The target is small ribosomal subunit protein uS8 from Methylacidiphilum infernorum: MITDPIADFCSAIQNAAYAKKKEIKVPYSFLKERIAQVMLHEGYLEKIEKIEVRKNIFELKVVLKEPALITKIKRISKPGLRQYVGYKEIPNILRGLGICILSTSRGIMAGHRAKRMKLGGELLLAIY

The starting design is a 64-residue minibinder: MSVEEKLEFLRELYTPGQLKHIIELAAEGKREKLLHVARTSGIRDLSEDEVREAMRLIYEIVNQ

Computed backbone of the complex, before any changes:
Amino acid sequence: MITDPIADFCSAIQNAAYAKKKEIKVPYSFLKERIAQVMLHEGYLEKIEKIEVRKNIFELKVVLKEPALITKIKRISKPGLRQYVGYKEIPNILRGLGICILSTSRGIMAGHRAKRMKLGGELLLAIY
Amino acid sequence: MSVEEKLEFLRELYTPGQLKHIIELAAEGKREKLLHVARTSGIRDLSEDEVREAMRLIYEIVNQ
Repeated sequence: MITDPIADFCSAIQNAAYAKKKEIKVPYSFLKERIAQVMLHEGYLEKIEKIEVRKNIFELKVVLKEPALITKIKRISKPGLRQYVGYKEIPNILRGLGICILSTSRGIMAGHRAKRMKLGGELLLAIY
Repeated sequence: MSVEEKLEFLRELYTPGQLKHIIELAAEGKREKLLHVARTSGIRDLSEDEVREAMRLIYEIVNQ
């Protein structure tokens, strides 16, 4: 069995958007927080917050914009099959109405930013 | 201008999610809410000329 906490995070956000939920809380990780920061900067989220729920146990609170701006989040690179792209191969999601998110040598960032910086990396997910 | 060129211009004013939402409002005929969102959701403060041009391009995209 291969676990994929980022796929679970994507599903949780997508399901919250479908259900018109204002917010969700998921187990905290640094990678989830960096992905959420990109989503916040790109206008999909209203707020994110790291919350200590017990001693040294944290959750990430994610507040969606109203109305929900997300239709689908697709997990692309998976633990069982990692997907890497050069900057010239970064896909254009929905002709610019969506984004992809990459892990690069300079950090987690939106695909259009990575392309502008001429950085390739691991293609984590796309937002539609 | 092609649809692609119109979208490229609009992406200079709005984030992807905001632009998708704006286009959806226009397609749904929600004119008053659309104008409010177009004025207030720019990645920076937009001039009235920029809002007017954005609205023109948005309706051109929706009505083709």

The site combines hydrophobic target residues (Pro67, Leu69, Leu97, Ile99) with charged ones, including Glu42 and Arg95. The binder's second helix covers the hydrophobic part, its first helix reaches Arg95 and Gly96, and the loop between them meets Glu42. All structures and binding effects here are computed, not measured. Each variant adds binder substitutions to the template, the best design so far, and is compared with it.

## G17L and L19F

Together, G17L and L19F in helix 2 are predicted to impair binding. Gly17 grazes the target's Glu42, Tyr44 and Leu69, and Leu19 rests against target Leu97. The variant has no reliable pose; either larger side chain could crowd the interface.

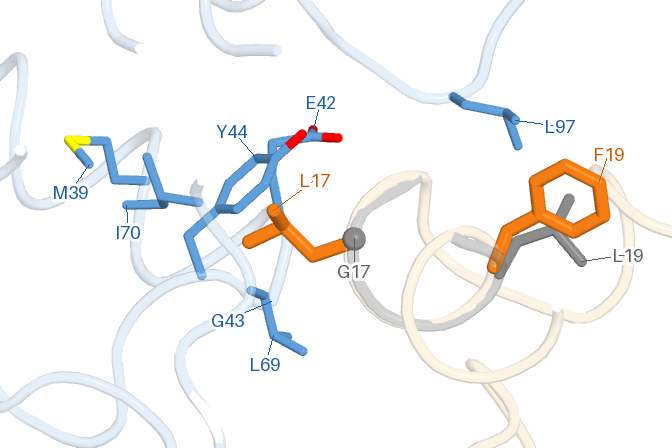
G17L and L19F on the template's pose near target Glu42, Tyr44 and Leu97, with old side chains gray, new ones orange and target residues blue. These views use one predicted model apiece and draw its polar contacts as dashes; the text counts only contacts that most of the models share.

## L19Y

L19Y ranks worse. It replaces the aliphatic partner of target Leu97 with a wider, polar-tipped ring, which may fit poorly, though the new placement is uncertain.

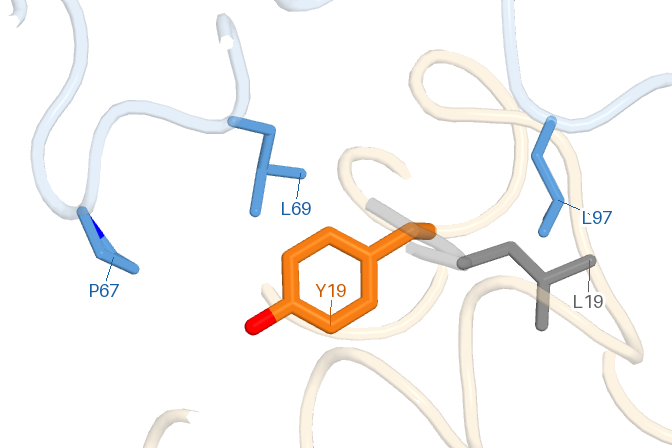
L19Y with target Pro67, Leu69 and Leu97.

## E4F and P16I

The predicted effect of E4F with P16I is negative. Glu4 in helix 1 forms a salt bridge with target Arg95, while Pro16 starts helix 2 against target Leu97, Gly98 and Ile99. A charge and a rigid ring go together, and no dependable pose shows which matters more.

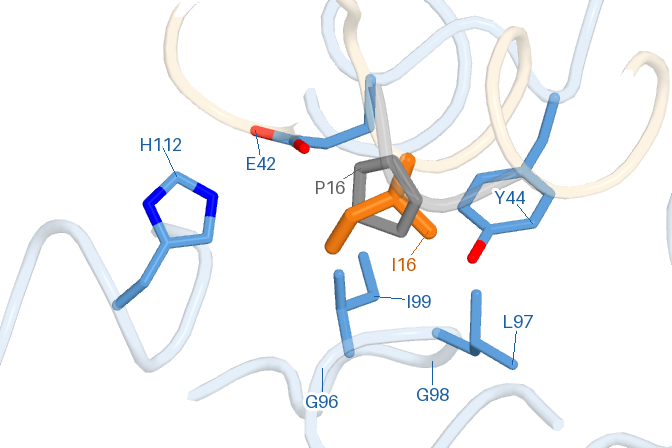
P16I with target Leu97, Gly98 and Ile99.

## K30R

K30R, in the loop after helix 2, is predicted to improve binding and enters the template. Neither side chain steadily touches the target here. Binder Lys20 gains contact with target Leu97, and binder Thr15 loses its hydrogen bond to target Glu42, which does not clearly explain the gain.

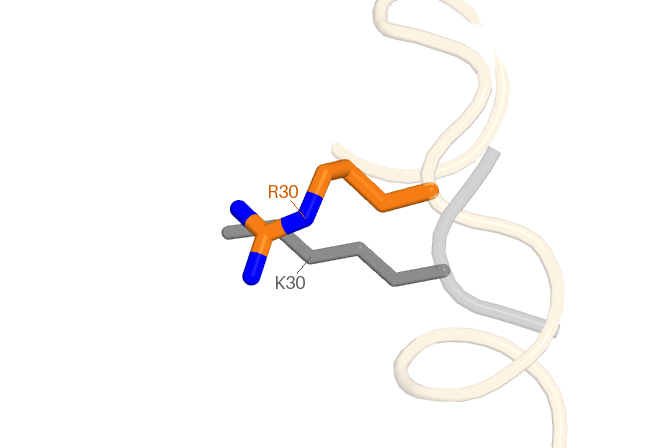
K30R, with no target residue close enough to draw.

## R11G and E28Q

With R11G and E28Q, the design ranks far better, and both carry forward. Position 11 in helix 1 gives up its hydrogen bond to the target's Gly96 backbone. In helix 2, Gln28 leans on target Pro67, where Glu28 had no lasting contact.

Binder Thr15 and Gly17 now hydrogen-bond to the target's Glu42 backbone, Pro16 trades target Gly98 for His112, and Lys20 releases target Thr71. This suggests that helix 2 settles differently, but neither substitution can take sole credit.

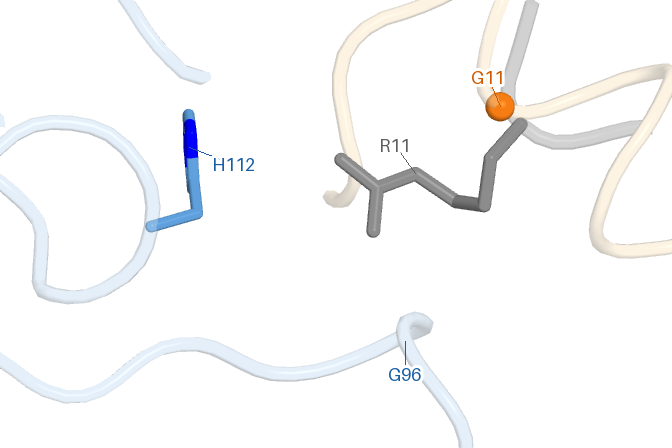
R11G with target Gly96 and His112.

## H21R

H21R is predicted to impair binding severely. His21, in helix 2, lies against target Lys65 and Leu69 and hydrogen-bonds to the Glu66 backbone. The variant cannot be placed reliably; arginine may be too long, and its charge unwelcome beside Lys65.

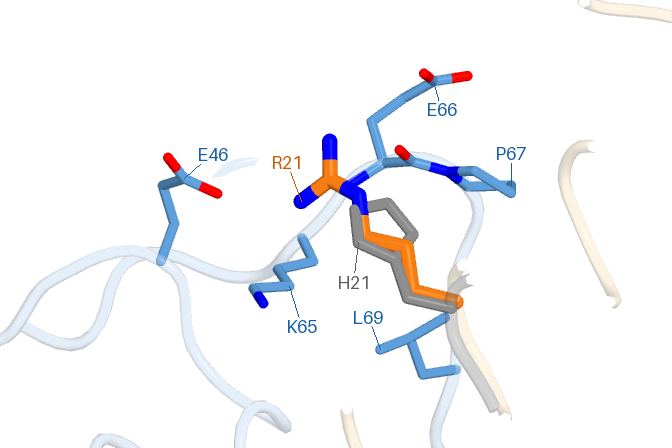
H21R on the template's pose, with target Lys65, Glu66 and Leu69.

## E4R and L7V

The helix 1 pair E4R and L7V ranks far worse, with no trustworthy pose. Arg4 would turn the attraction to target Arg95 into repulsion. Shortening Leu7, which brushes target Arg95 and Leu97, may also contribute.

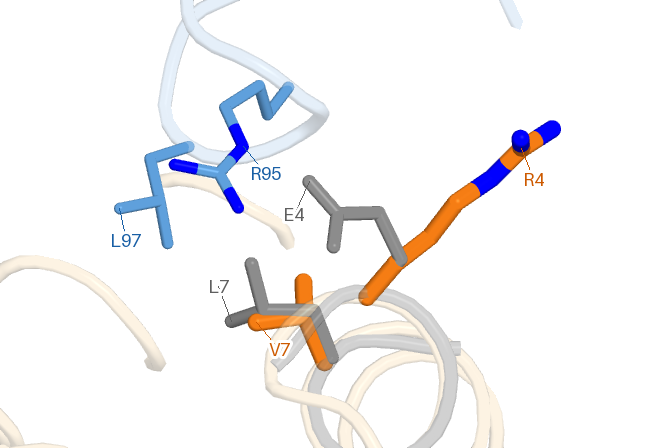
E4R and L7V on the template's pose, with target Arg95 and Leu97.

## E24Y and R30K

Combining E24Y with R30K has a strongly negative predicted effect. Tyr24 in helix 2 touches target Pro67, as Glu24 does. However, Arg30 in this template forms a salt bridge with target Glu66, which Lys30 lacks, perhaps because of its shorter reach. Binder Gln18 also loses its bond to target Glu42, and His21 its hold on target Lys65 and Glu66. Either substitution could be responsible.

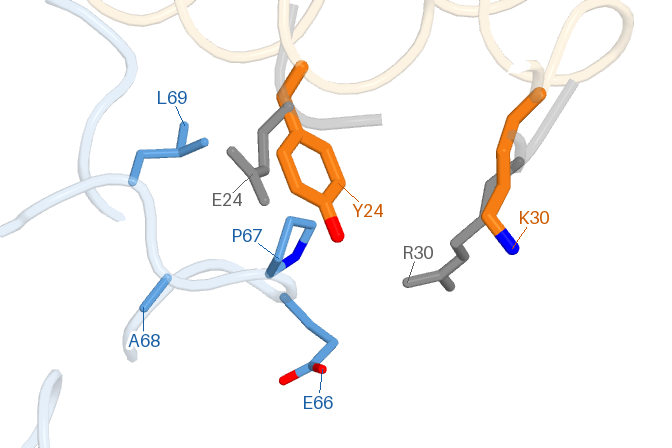
E24Y and R30K with target Glu66, Pro67 and Leu69.

## K20Y

K20Y ranks far worse. From helix 2, Lys20 lies along target Leu69 and hydrogen-bonds to the backbones of Leu69 and Tyr128. No convincing pose emerges with tyrosine, whose stiff ring probably cannot replace a flexible chain ending in a charged donor.

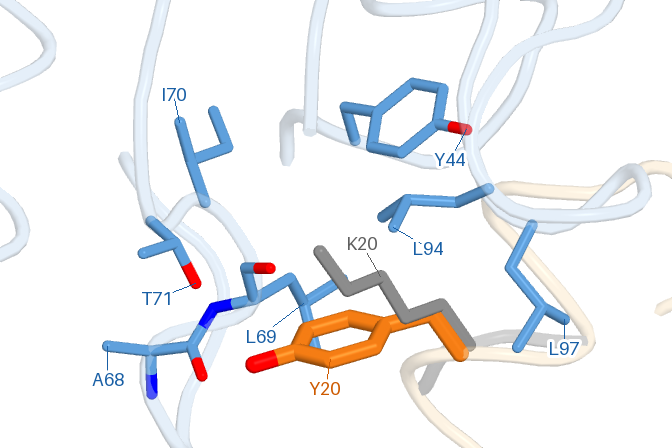
K20Y on the template's pose, with target Leu69, Thr71 and Leu97.

## K20Q and H21E

K20Q plus H21E is predicted to impair binding greatly, leaving the pose unresolved. The original pair bonds to the target backbone at Glu66, Leu69 and Tyr128. Glutamine is shorter than lysine and neutral, while glutamate brings negative charge near Glu66; both are plausible costs.

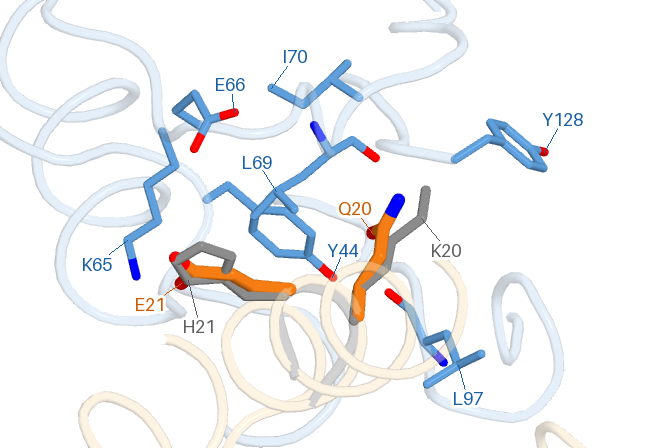
K20Q and H21E on the template's pose, with target Glu66, Leu69 and Tyr128.

## P16Y and H21E

For P16Y with H21E, the predicted effect is strongly negative. Pro16 nestles among target Leu97, Ile99 and His112, where tyrosine may not fit, and the histidine that bonds to target Glu66 is again removed. The new contacts are uncertain, and the two effects cannot be separated.

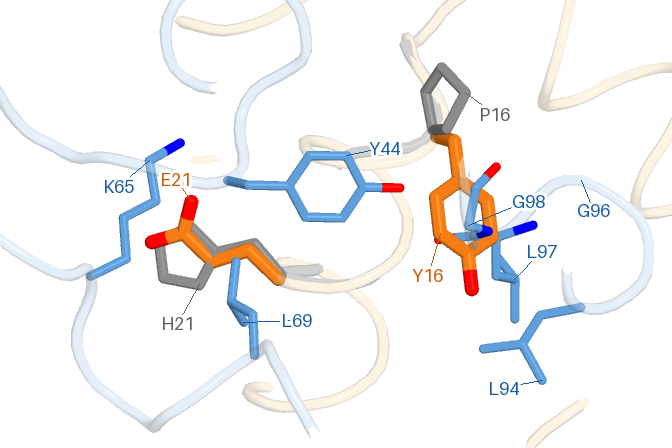
P16Y and H21E on the template's pose, with target Lys65, Leu69 and Leu97.

## E4D and L34A

The variant carrying E4D and L34A ranks better and becomes the template. Asp4 keeps the salt bridge to target Arg95, and position 34 in helix 3 has no stable target contact before or after. Binder Lys33 loses a salt bridge and hydrogen bond to target Glu66, so the contacts leave this gain unexplained.

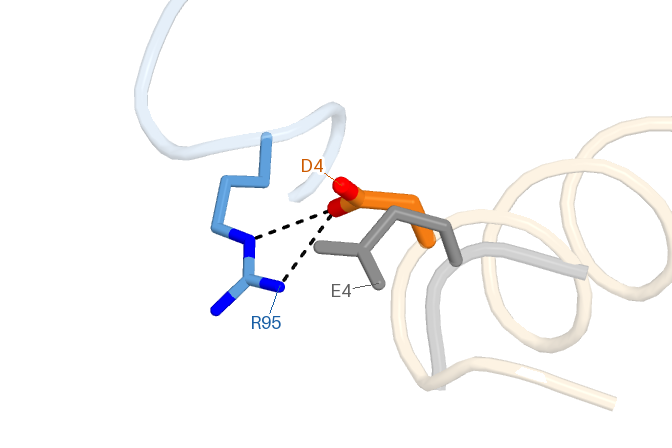
E4D with target Arg95.

## L19P and K20R

Pairing L19P with K20R is predicted to impair binding sharply. Leu19 covers target Leu97 and Lys20 bonds to target Leu69 and Tyr128, but the variant has no credible pose. Proline may distort helix 2, so arginine cannot be judged on its own.

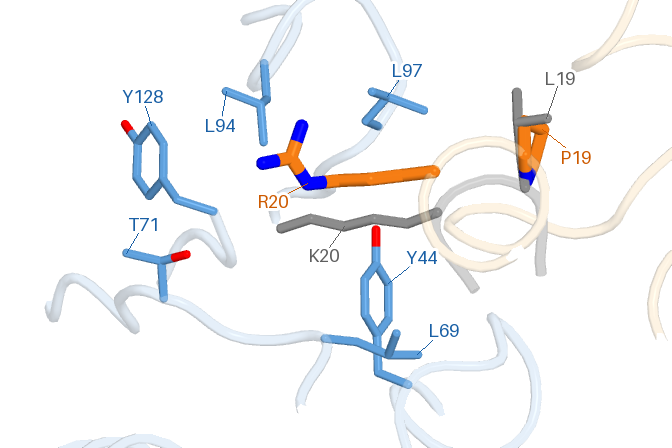
L19P and K20R on the template's pose, with target Leu69, Leu97 and Tyr128.

## L19F

On its own, L19F ranks far worse. Phe19 still meets target Leu97, but binder Pro16 and Ile23 lose that contact, and Lys20 loses its bond to target Tyr128. The ring seems to hold its neighbours away from the surface.

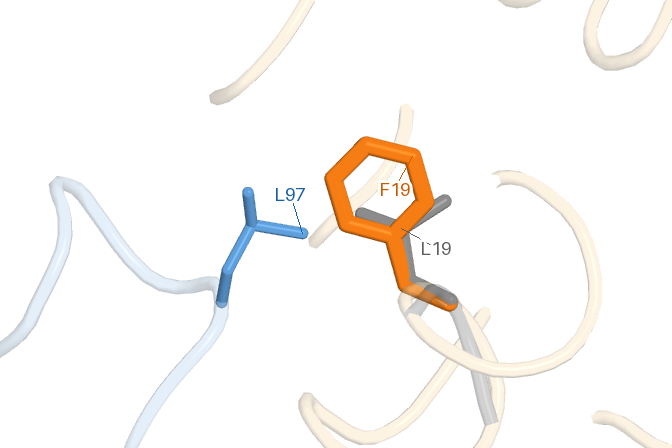
L19F with target Leu97.

## P16R

P16R has a large negative predicted effect. Compact proline suits both the start of a helix and the patch of target Leu97, Ile99 and His112. A long, charged chain probably fits less well, though its position cannot be modelled with confidence.

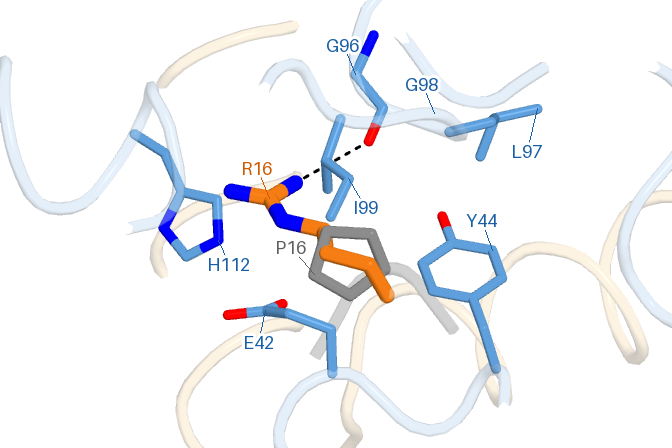
P16R with target Leu97, Ile99 and His112.

## L19M

The predicted effect of L19M is about neutral, so the template keeps leucine. Methionine preserves the contact with target Leu97. Given the tyrosine and phenylalanine results, this position appears to accept flexible hydrophobic chains of about leucine's size.

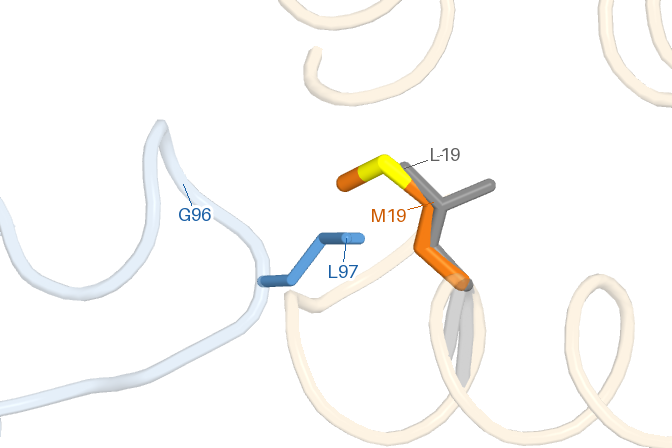
L19M with target Gly96 and Leu97.

## G17L

G17L alone is predicted to impair binding heavily. Gly17 makes a backbone-to-backbone hydrogen bond with target Glu42, and the variant finds no clear pose. Such a close approach likely leaves no room for leucine.

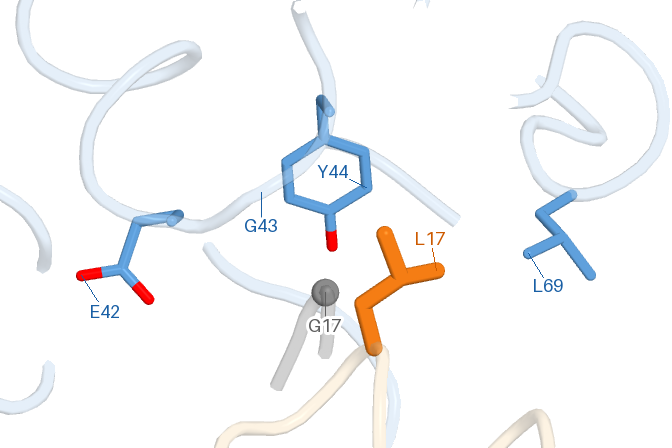
G17L with target Glu42, Gly43, Tyr44 and Leu69.

## L7D and Q18L

L7D with Q18L ranks far worse and gives no reliable pose. Leu7 now rests on target Leu97, a poor partner for charged aspartate. Gln18 in helix 2 bonds to target Glu42 through its backbone, so the cost of changing its side chain is less obvious, but neither effect is isolated.

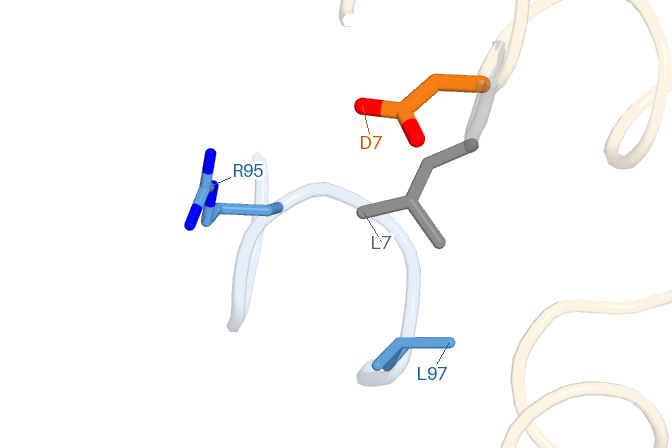
L7D on the template's pose, with target Arg95 and Leu97.

## What the target wants

The best design carries E4D, R11G, E28Q, K30R and L34A, ranks far better than the start and has a confidently predicted interface: MSVDEKLEFLGELYTPGQLKHIIELAAQGRREKALHVARTSGIRDLSEDEVREAMRLIYEIVNQ

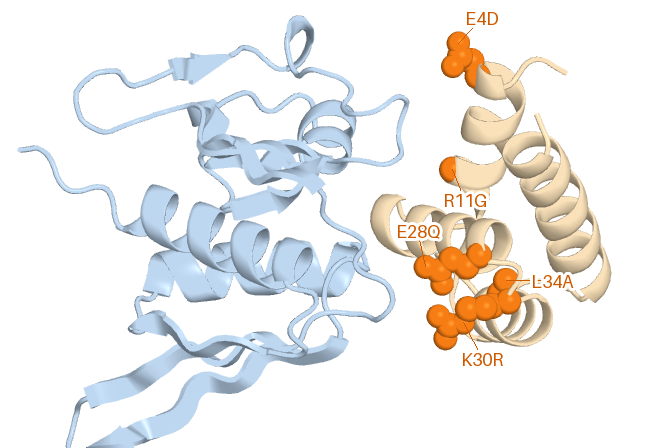
The final complex, with the target pale blue, the binder pale orange and side chains that differ from the start as orange spheres.

The predictions favor a helix that starts tight against the target, with proline at 16, glycine at 17, and binder Thr15, Gly17 and Gln18 bonding to the target's Glu42 backbone. Target Leu97 is best surrounded by nonaromatic hydrophobic side chains: binder Leu7, Pro16, Ile23 and leucine or methionine at 19.

Binder Lys20 and His21 combine packing on target Leu69 with hydrogen bonds to the target backbone, while Leu25 and Gln28 cover target Pro67. At the edges, the predictions favor an acid at 4 facing target Arg95 and arginine at 30 facing target Glu66. They argue against bulk at 16 or 17, aromatic rings at 19 or 20, and arginine at 21.